The target is a bacterial Ig-like domain-containing protein from Enterococcus.

Target sequence: SEFTVTVKEDKTNIKTKDSTLYVGEKWNPEDNFVSATDEDGKEIPWEDSRITKNGGSIDTSKSGVHKIKYTNKGKVKDVDSEFTVTVKDKLTLTVSEKLNFNEVKKSNKEQVVRREEVDKLKVTVNDGSRKGGWRLTAQINSSKDKLSPYVIFRDKNENDYHLDGSVTNIYVQPRQEHPLESSKIDIAEKWKKDTGILLKIPSKNPLAINCTYKTTITWNLVEGP

Starting binder sequence: MPDEIDSEKELFDFETGKIYPVPNSSSSYRFYLKNKKDKKKTLKAIKKIPEDQRKIAKKEVEEYMKNYPDGGIIFQQFIDRELELRLPD

Here is the predicted structure of the unmutated complex.
């Protein structure tokens, strides 16, 4: 016997895309839907009952990678599209608005000038992951003021780093196997009155009495590797 | 990059295109740099930030690559703060 078979292309399809959220954001499943078509190639909207939304909720209260699959249930076949939703932790830096130093009288000797204690300087990193893998740097990019050559970072071993030279590592938090005790790290709180950001003014300097001198520190929070 | 962000209070993540709040920031940007191949993409993304910050951002990315040539994720939050010293009479 002879018969004719007409093969009609089945245009059933669904397309999705990956997305990224920060911890605490609400996931909207529609954001991962791109398009879908029926067997004739006619567009199917997100709301259509043929679209099965596997993984209809995810826990966005903590970081993680979530593999999710949407299915277009066609008349002949089901078509799947898999995507990921990545929930990322935040990493942020906060620094007090101003840093003032104690007043200085002219001297023929080198002076190390302490920070003014009125509103204690805060330099705070909020590491939502608590896993580390970041560093805080500081530098002075301007060289046209008279104060910048004298701004130093003094570490706990009394090594001095001039901030007007190159980028200085202020605090390095290596990646940790075990979570840190807190997501909040107040870096300046760890400094003593004679460590951290200080001024070191040499015996010979161009600073004049009855003057105020200013410069700018650029703080940079860097993540990786 | 959005036409307007409040660089003192907002961070723009060039990898995701998202904005989220950051406290006490004078300038906040996040660059994503997995390895040397991403350097050109990152420098291209820098052209999308406010013009007055582009030179500084480019310098920071290039300095990072000198120190970490095999790359990684760069999260840059630039915070400028004034220091002041007085010499009274």
């Amino acid at each position: 016997s002879e018969f004719t078979v007409t093969v009609k292309e089945d245009k059933t399809n669904i397309k999705t895309k990956d997305s990224t959220l920060y911890v605490g954001e609400k996931w909207n499943p529609e954001d991962n839907f791109v398009s879908a078509t029926d067997e004739d190639g006619k567009e199917i909207p997100w709301e259509d009952s043929r679209i099965t939304k596997n993984g209809g909720s995810i826990d966005t209260s903590k970081s993680g990678v979530h593999k999710i699959k949407y299915t277009n249930k066609g008349k002949v076949k089901d078509v799947d599209s898999e995507f990921t939703v990545t929930v990322k932790d935040k990493l942020t830096l906060t620094v007090s608005e101003k840093l003032n130093f104690n007043e200085v009288k002219k001297s023929n000797k080198e002076q190390v000038v302490r920070r003014e204690e009125v509103d204690k300087l805060k330099v705070t990193v909020n590491d939502g992951s608590r896993k580390g893998g970041w560093r805080l740097t500081a530098q002075i990019n301007s060289s046209k003021d008279k104060l910048s050559p004298y701004v130093i970072f003094r570490d706990k071993n009394e090594n001095d780093y001039h901030l007007d030279g190159s980028v200085t590592n202020i605090y390095v938090q290596p990646r940790q196997e075990h979570p840190l005790e807190s997501s909040k790290i107040d870096i300046a709180e760890k400094w003593k009155k004679d460590t951290g950001i200080l001024l070191k003014i040499p015996s010979k300097n161009p600073l004049a009495i009855n003057c105020t001198y200013k410069t700018t520190i650029t703080w940079n929070l860097v993540e990786g590797p | 990059m959005p036409d307007e962000i409040d660089s003192e209070k907002e961070l723009f993540d060039f990898e995701t295109g998202k904005i989220y709040p950051v406290p006490n920031s004078s300038s906040s940007y996040r660059f994503y740099l997995k390895n040397k191949k991403d350097k050109k993409k990152t420098l291209k993304a820098i052209k999308k930030i406010p013009e007055d910050q582009r030179k500084i951002a480019k310098k920071e990315v290039e300095e990072y690559m000198k120190n970490y040539p095999d790359g990684g994720i760069i999260f840059q939050q630039f915070i400028d703060r004034e220091l002041e010293l007085r010499l009274p009479d």

All structures and binding outcomes here are computed predictions, not laboratory measurements.

What happens when the binder takes Q to E at position 76 and L to N at position 85, both in its fourth strand?

Result: Predicted binding is greatly reduced, and the variant is dropped. Binder Q76 only grazes the target, whereas L85 rests against target V104, L147 and L199. The variant cannot be placed reliably, so its contacts are unknown. A polar asparagine may suit that hydrophobic patch poorly, but the two edits cannot be judged separately.

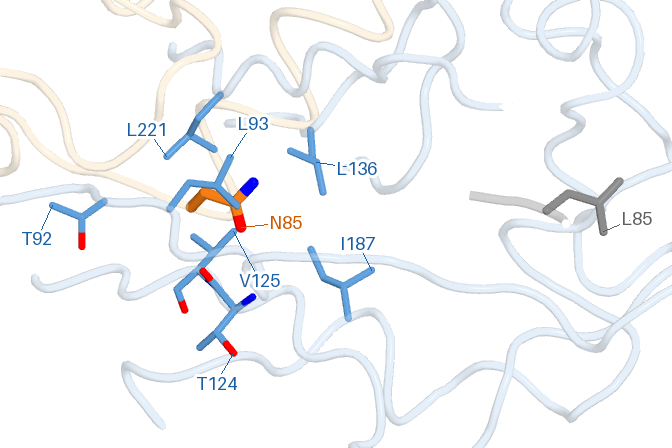
L to N at position 85, laid onto the parent's pose near target L93, V125 and L136, with the old side chain gray, the new one orange and target residues blue. In every panel, a dashed line is a polar contact in that particular model; the text follows the consensus of the predictions, so the two can differ.

What does Q to F at position 76 do on its own?

Result: The edit is predicted to be harmless, with no clear gain, so the parent sequence stays. The glutamine brushes target N220 and L221, while the phenylalanine leans on target V222. An aromatic ring fits here, but this peripheral contact apparently adds little.

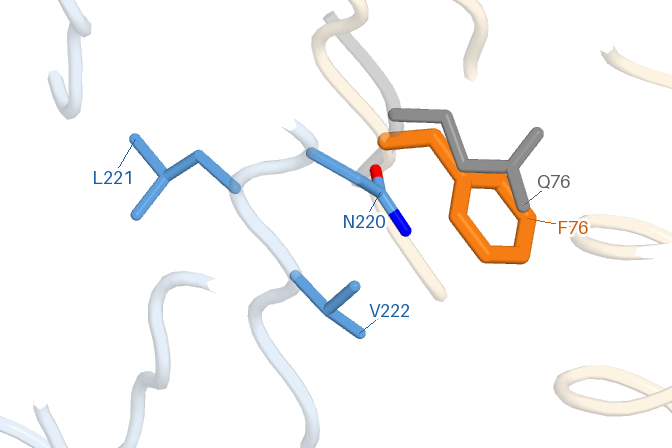
Q to F at position 76, with target N220, L221 and V222.

How does the binder respond to L to A at position 83, in the same strand?

Result: Predicted binding is essentially unchanged, and the edit is not kept. The leucine touches target L99, F101, V151, T215 and I217. Alanine reaches only L99 and I217 but preserves the backbone hydrogen bonding to T215. The strand pairing may be enough to carry a smaller side chain.

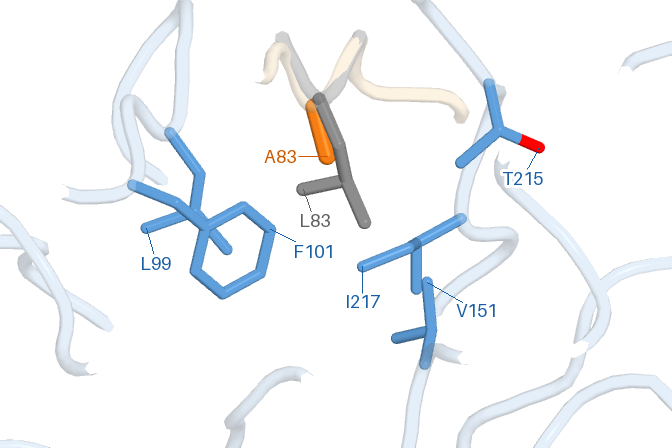
L to A at position 83, with target L99, F101, V151, T215 and I217.

What follows from I to H at position 74, also in the fourth strand?

Result: This variant leaves predicted binding about the same and is set aside. The isoleucine skims target E223, and the histidine skims V222 and E223. With so little contact either way, the change in polarity probably matters little.

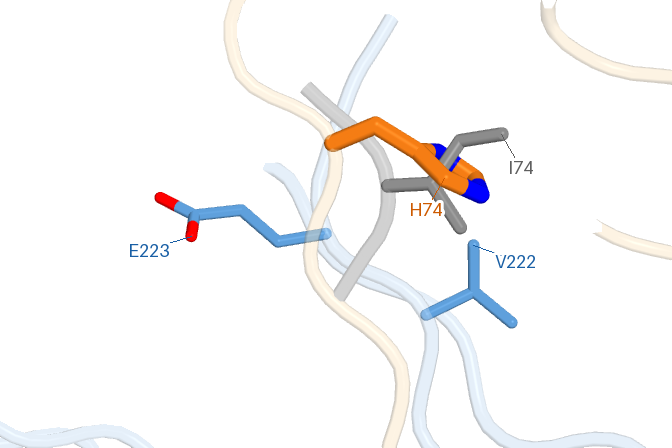
I to H at position 74, with target V222 and E223.

What is the effect of D to A at position 13, in the first strand, with L to A at position 85?

Result: The pair is predicted to be harmless but no better, so the parent sequence stands. Binder D13 gives up a hydrogen bond to target Y22 and a salt bridge to target K88. Binder A85 keeps the backbone pairing with target Y213 and the contact with L147, trading V104 and L199 for F101 as the pose shifts. A full leucine thus seems dispensable, at least in this pair.

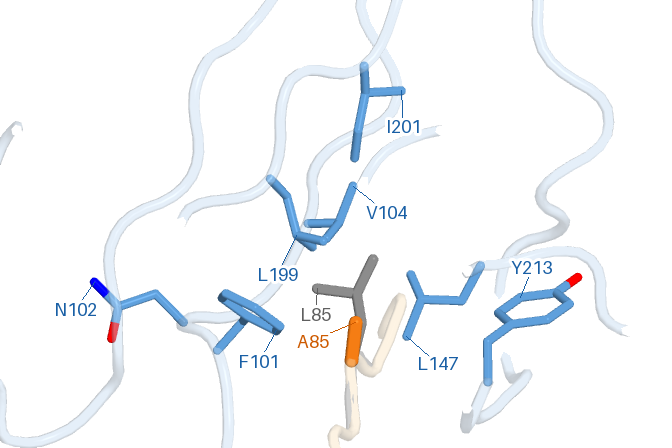
L to A at position 85, with target F101, V104, L147, L199 and Y213.

How does E to F at position 82, in the fourth strand, fare?

Result: It is predicted to be very harmful and is discarded. The glutamate lies along target K214 and forms a salt bridge with it, while its backbone pairs with target L99. With phenylalanine, no dependable binding arrangement emerges. A bulky, uncharged ring may be a poor neighbor for the lysine.

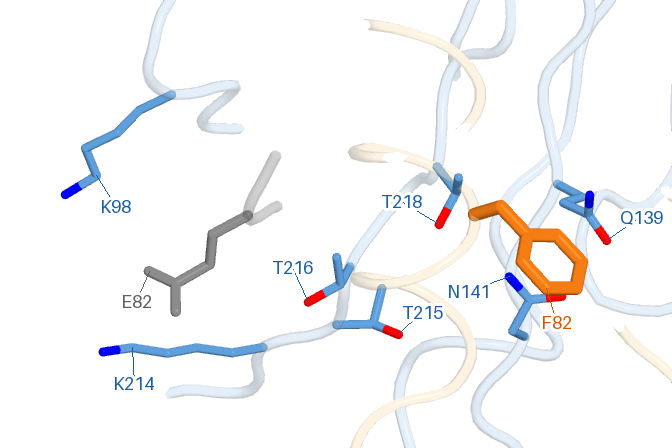
E to F at position 82, laid onto the parent's pose near target K98, K214 and T216.

What about E to Y at position 82?

Result: Predicted binding is again greatly reduced, and the parent sequence is retained. The variant has no trustworthy pose to compare with the glutamate's hold on target K214. Adding a hydroxyl does not rescue the ring, which suggests that aromatic bulk, lost charge or both are the trouble.

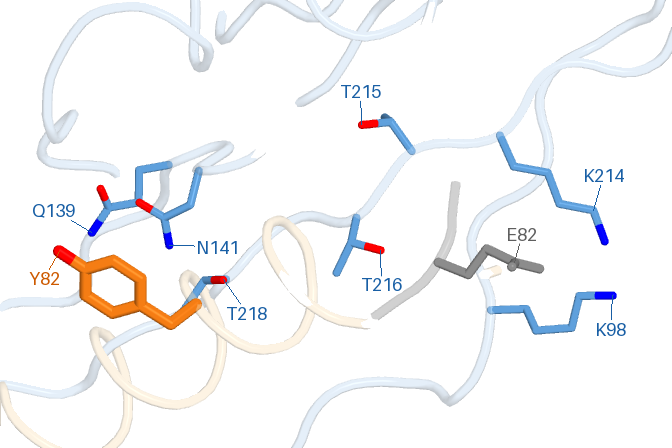
E to Y at position 82, laid onto the parent's pose near target K98, K214 and T216.

What does the neighboring edit, R to Q at position 81, do?

Result: Predicted binding is improved, and this variant becomes the parent sequence. The arginine hydrogen-bonds to the backbone of target V95 and S96 and lies against E97 and W219. Glutamine keeps the S96 bond, gains a hydrogen bond to W219 and nestles against V95, K98 and L99. A shorter, neutral amide seems to fit this partly hydrophobic site better. The salt bridge from binder E82 to target K214 disappears here, so its loss alone probably does not explain the aromatic variants at position 82.

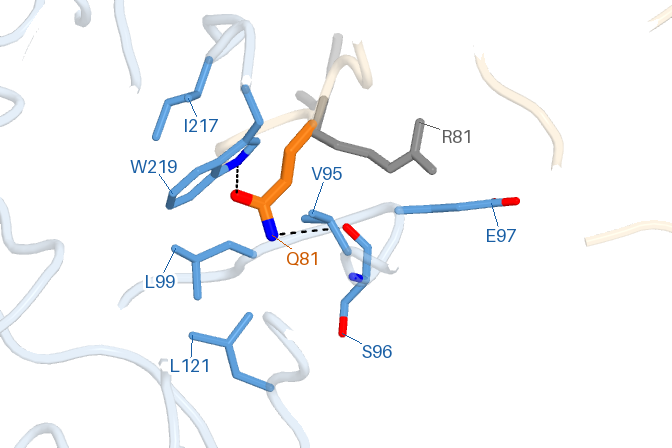
R to Q at position 81, with target V95, S96, L99 and W219.

How does R to K at position 86, further along the strand, compare with the parent sequence?

Result: The edit is predicted to be harmful and is not carried forward. Lysine preserves the backbone pairing with target V104 and the contact with T212, but loses arginine's packing and salt bridge with target E103. Positive charge alone appears insufficient, and arginine's longer reach and broad guanidinium group may be what engages E103.

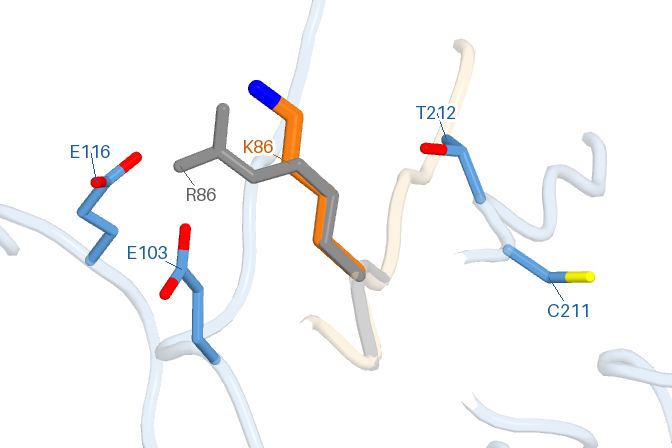
R to K at position 86, with target E103, E116 and T212.

What comes of Y to K at position 20, in the second strand, with D to N at position 52, in the third helix?

Result: Together they are predicted to be helpful, and both enter the parent sequence. Binder Y20 rests on target E25, whereas K20 makes no lasting contact. Binder N52 keeps the aspartate's backbone hydrogen bond to target N141 and adds a hydrogen bond to T218, plausibly because an amide can donate as well as accept. The binder's N-terminus also meets target T94 and E97. Neither edit can be credited alone.

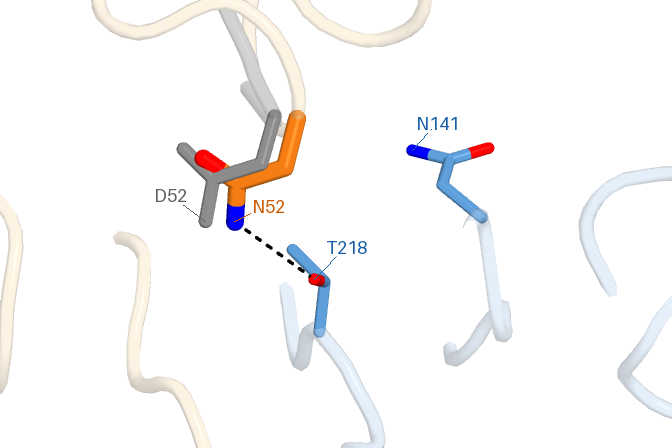
D to N at position 52, with target N141 and T218.

What happens with L to W at position 11, in the first strand, and Q to Y at position 76?

Result: Predicted binding is sharply reduced, so both edits are dropped. Binder L11 grazes target Y22, while W11 finds no stable partner. Binder Q76, which now hydrogen-bonds to target N220, becomes a tyrosine lying on V222, and the N-terminal contacts vanish. Since phenylalanine at 76 is tolerated in the starting binder, a ring there is not a sufficient explanation, and the cause stays uncertain.

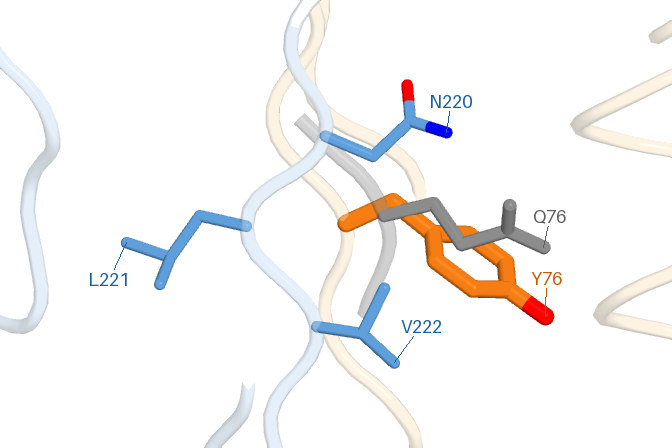
Q to Y at position 76, with target N220, L221 and V222.

What is the effect of I to Q at position 79, in the fourth strand?

Result: The edit improves predicted binding and joins the parent sequence. The isoleucine sits against target L93 and V95. Glutamine still touches L93 and keeps the backbone pairing with W219, but also hydrogen-bonds to the backbone of L93 and V95. It likely satisfies polar groups along this strand edge that isoleucine cannot. The binder's N-terminal contacts are lost here too, so they appear inessential.

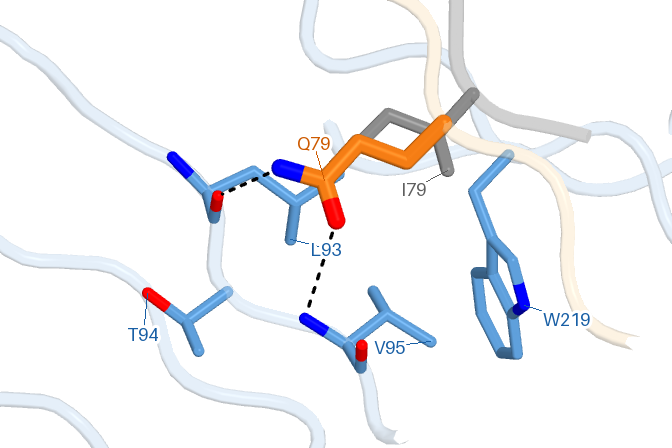
I to Q at position 79, with target L93, T94, V95 and W219.

How does the binder fare with M to F at position 65, in the third helix, and D to N at position 89, at the C-terminus?

Result: This variant is predicted to be strongly harmful and is rejected. Neither residue at binder position 65 holds a contact with the target, and N89 meets target N210 just as D89 does. Binder Q76 slips off target V222, but the contacts do not account for so large a drop.

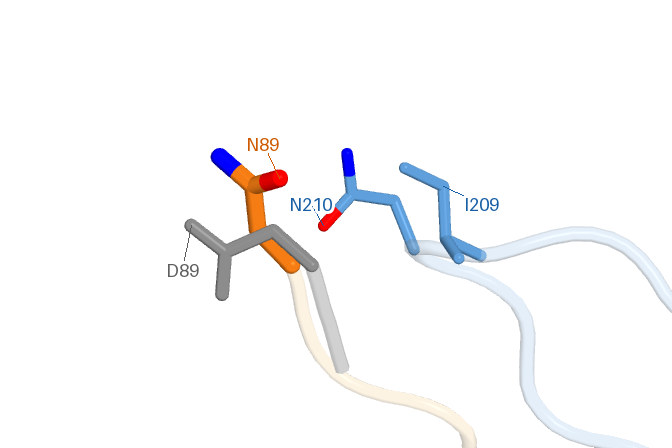
D to N at position 89, with target I209 and N210.

What follows from F to Y at position 78 with L to I at position 83, both in the fourth strand?

Result: Predicted binding is much reduced, and the parent sequence stays. Binder Y78 touches target T218 and N220, as F78 does. Binder I83 loses target L99 but keeps the leucine's other partners. In the third helix, binder I56 leaves target V167 and N220, and E60 leaves V222. The added hydroxyl might displace the helix, or the beta-branched isoleucine might fit badly where alanine is tolerated, but the variant does not separate these possibilities.

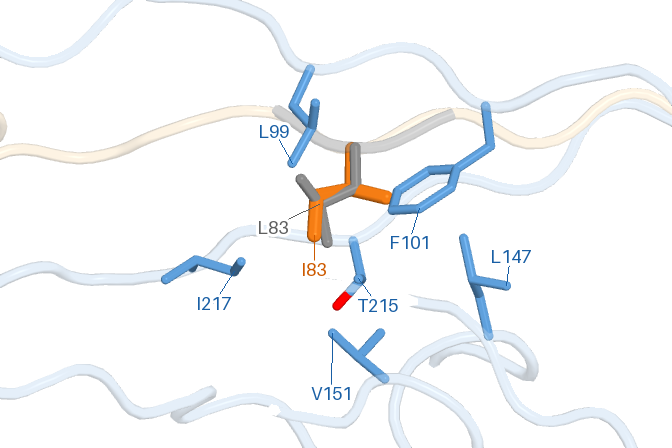
L to I at position 83, with target L99, F101, V151, T215 and I217.

What does D to A at position 80, in the same strand, do?

Result: The edit is predicted to be harmful and is left out. The aspartate rests against target T216, while alanine only brushes it, E97 and I217. Binder Q79 also loses its hydrogen bond to the target V95 backbone. The aspartate may therefore help position its neighbor as well as cover the threonine.

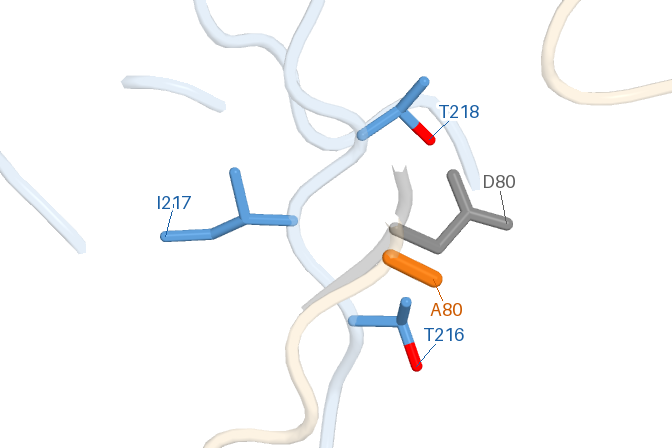
D to A at position 80, with target T216, I217 and T218.

The best design overall carries Y to K at position 20, D to N at position 52, I to Q at position 79 and R to Q at position 81. Its predicted binding is greatly improved over the start, and its interface is modelled with confidence.

Final binder sequence: MPDEIDSEKELFDFETGKIKPVPNSSSSYRFYLKNKKDKKKTLKAIKKIPENQRKIAKKEVEEYMKNYPDGGIIFQQFQDQELELRLPD

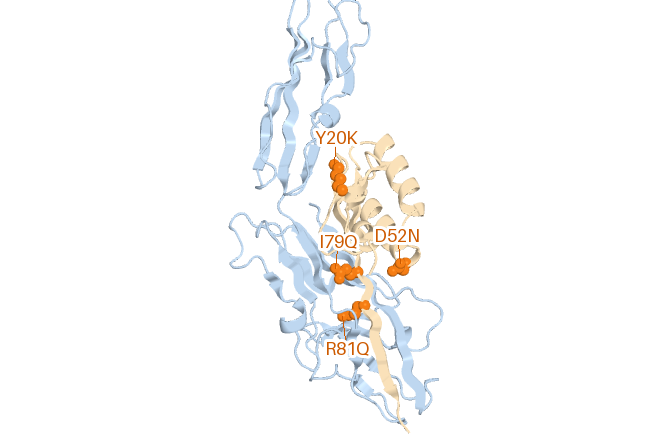
The whole final complex, with the target pale blue, the binder pale orange and the side chains that differ from the start as orange spheres.

The predictions favor a binder that lays a long strand, positions 75 to 87, against the target, pairing backbones with target residues 210 to 223 and 97 to 104. Along it they favor glutamine at 79 and 81, where amides can reach the backbone of target L93, V95 and S96 and the side chain of W219. They prefer aspartate to alanine at 80, glutamate to an aromatic ring at 82 beside target K214, and arginine to lysine at 86 beside target E103.

Leucines at binder positions 83, 85 and 87 cover the target's hydrophobic surface, although alanine is tolerated at 83 and, in a paired edit, at 85. The binder's third helix adds support, with N52 reaching target T218, though that edit is favored only in company with K20. Binder positions 13 and 74 appear forgiving.

The clearest thing the predictions advise against is an aromatic residue at binder position 82. They also disfavor the pairs E76 with N85, W11 with Y76, F65 with N89 and Y78 with I83, without showing which member of each is responsible.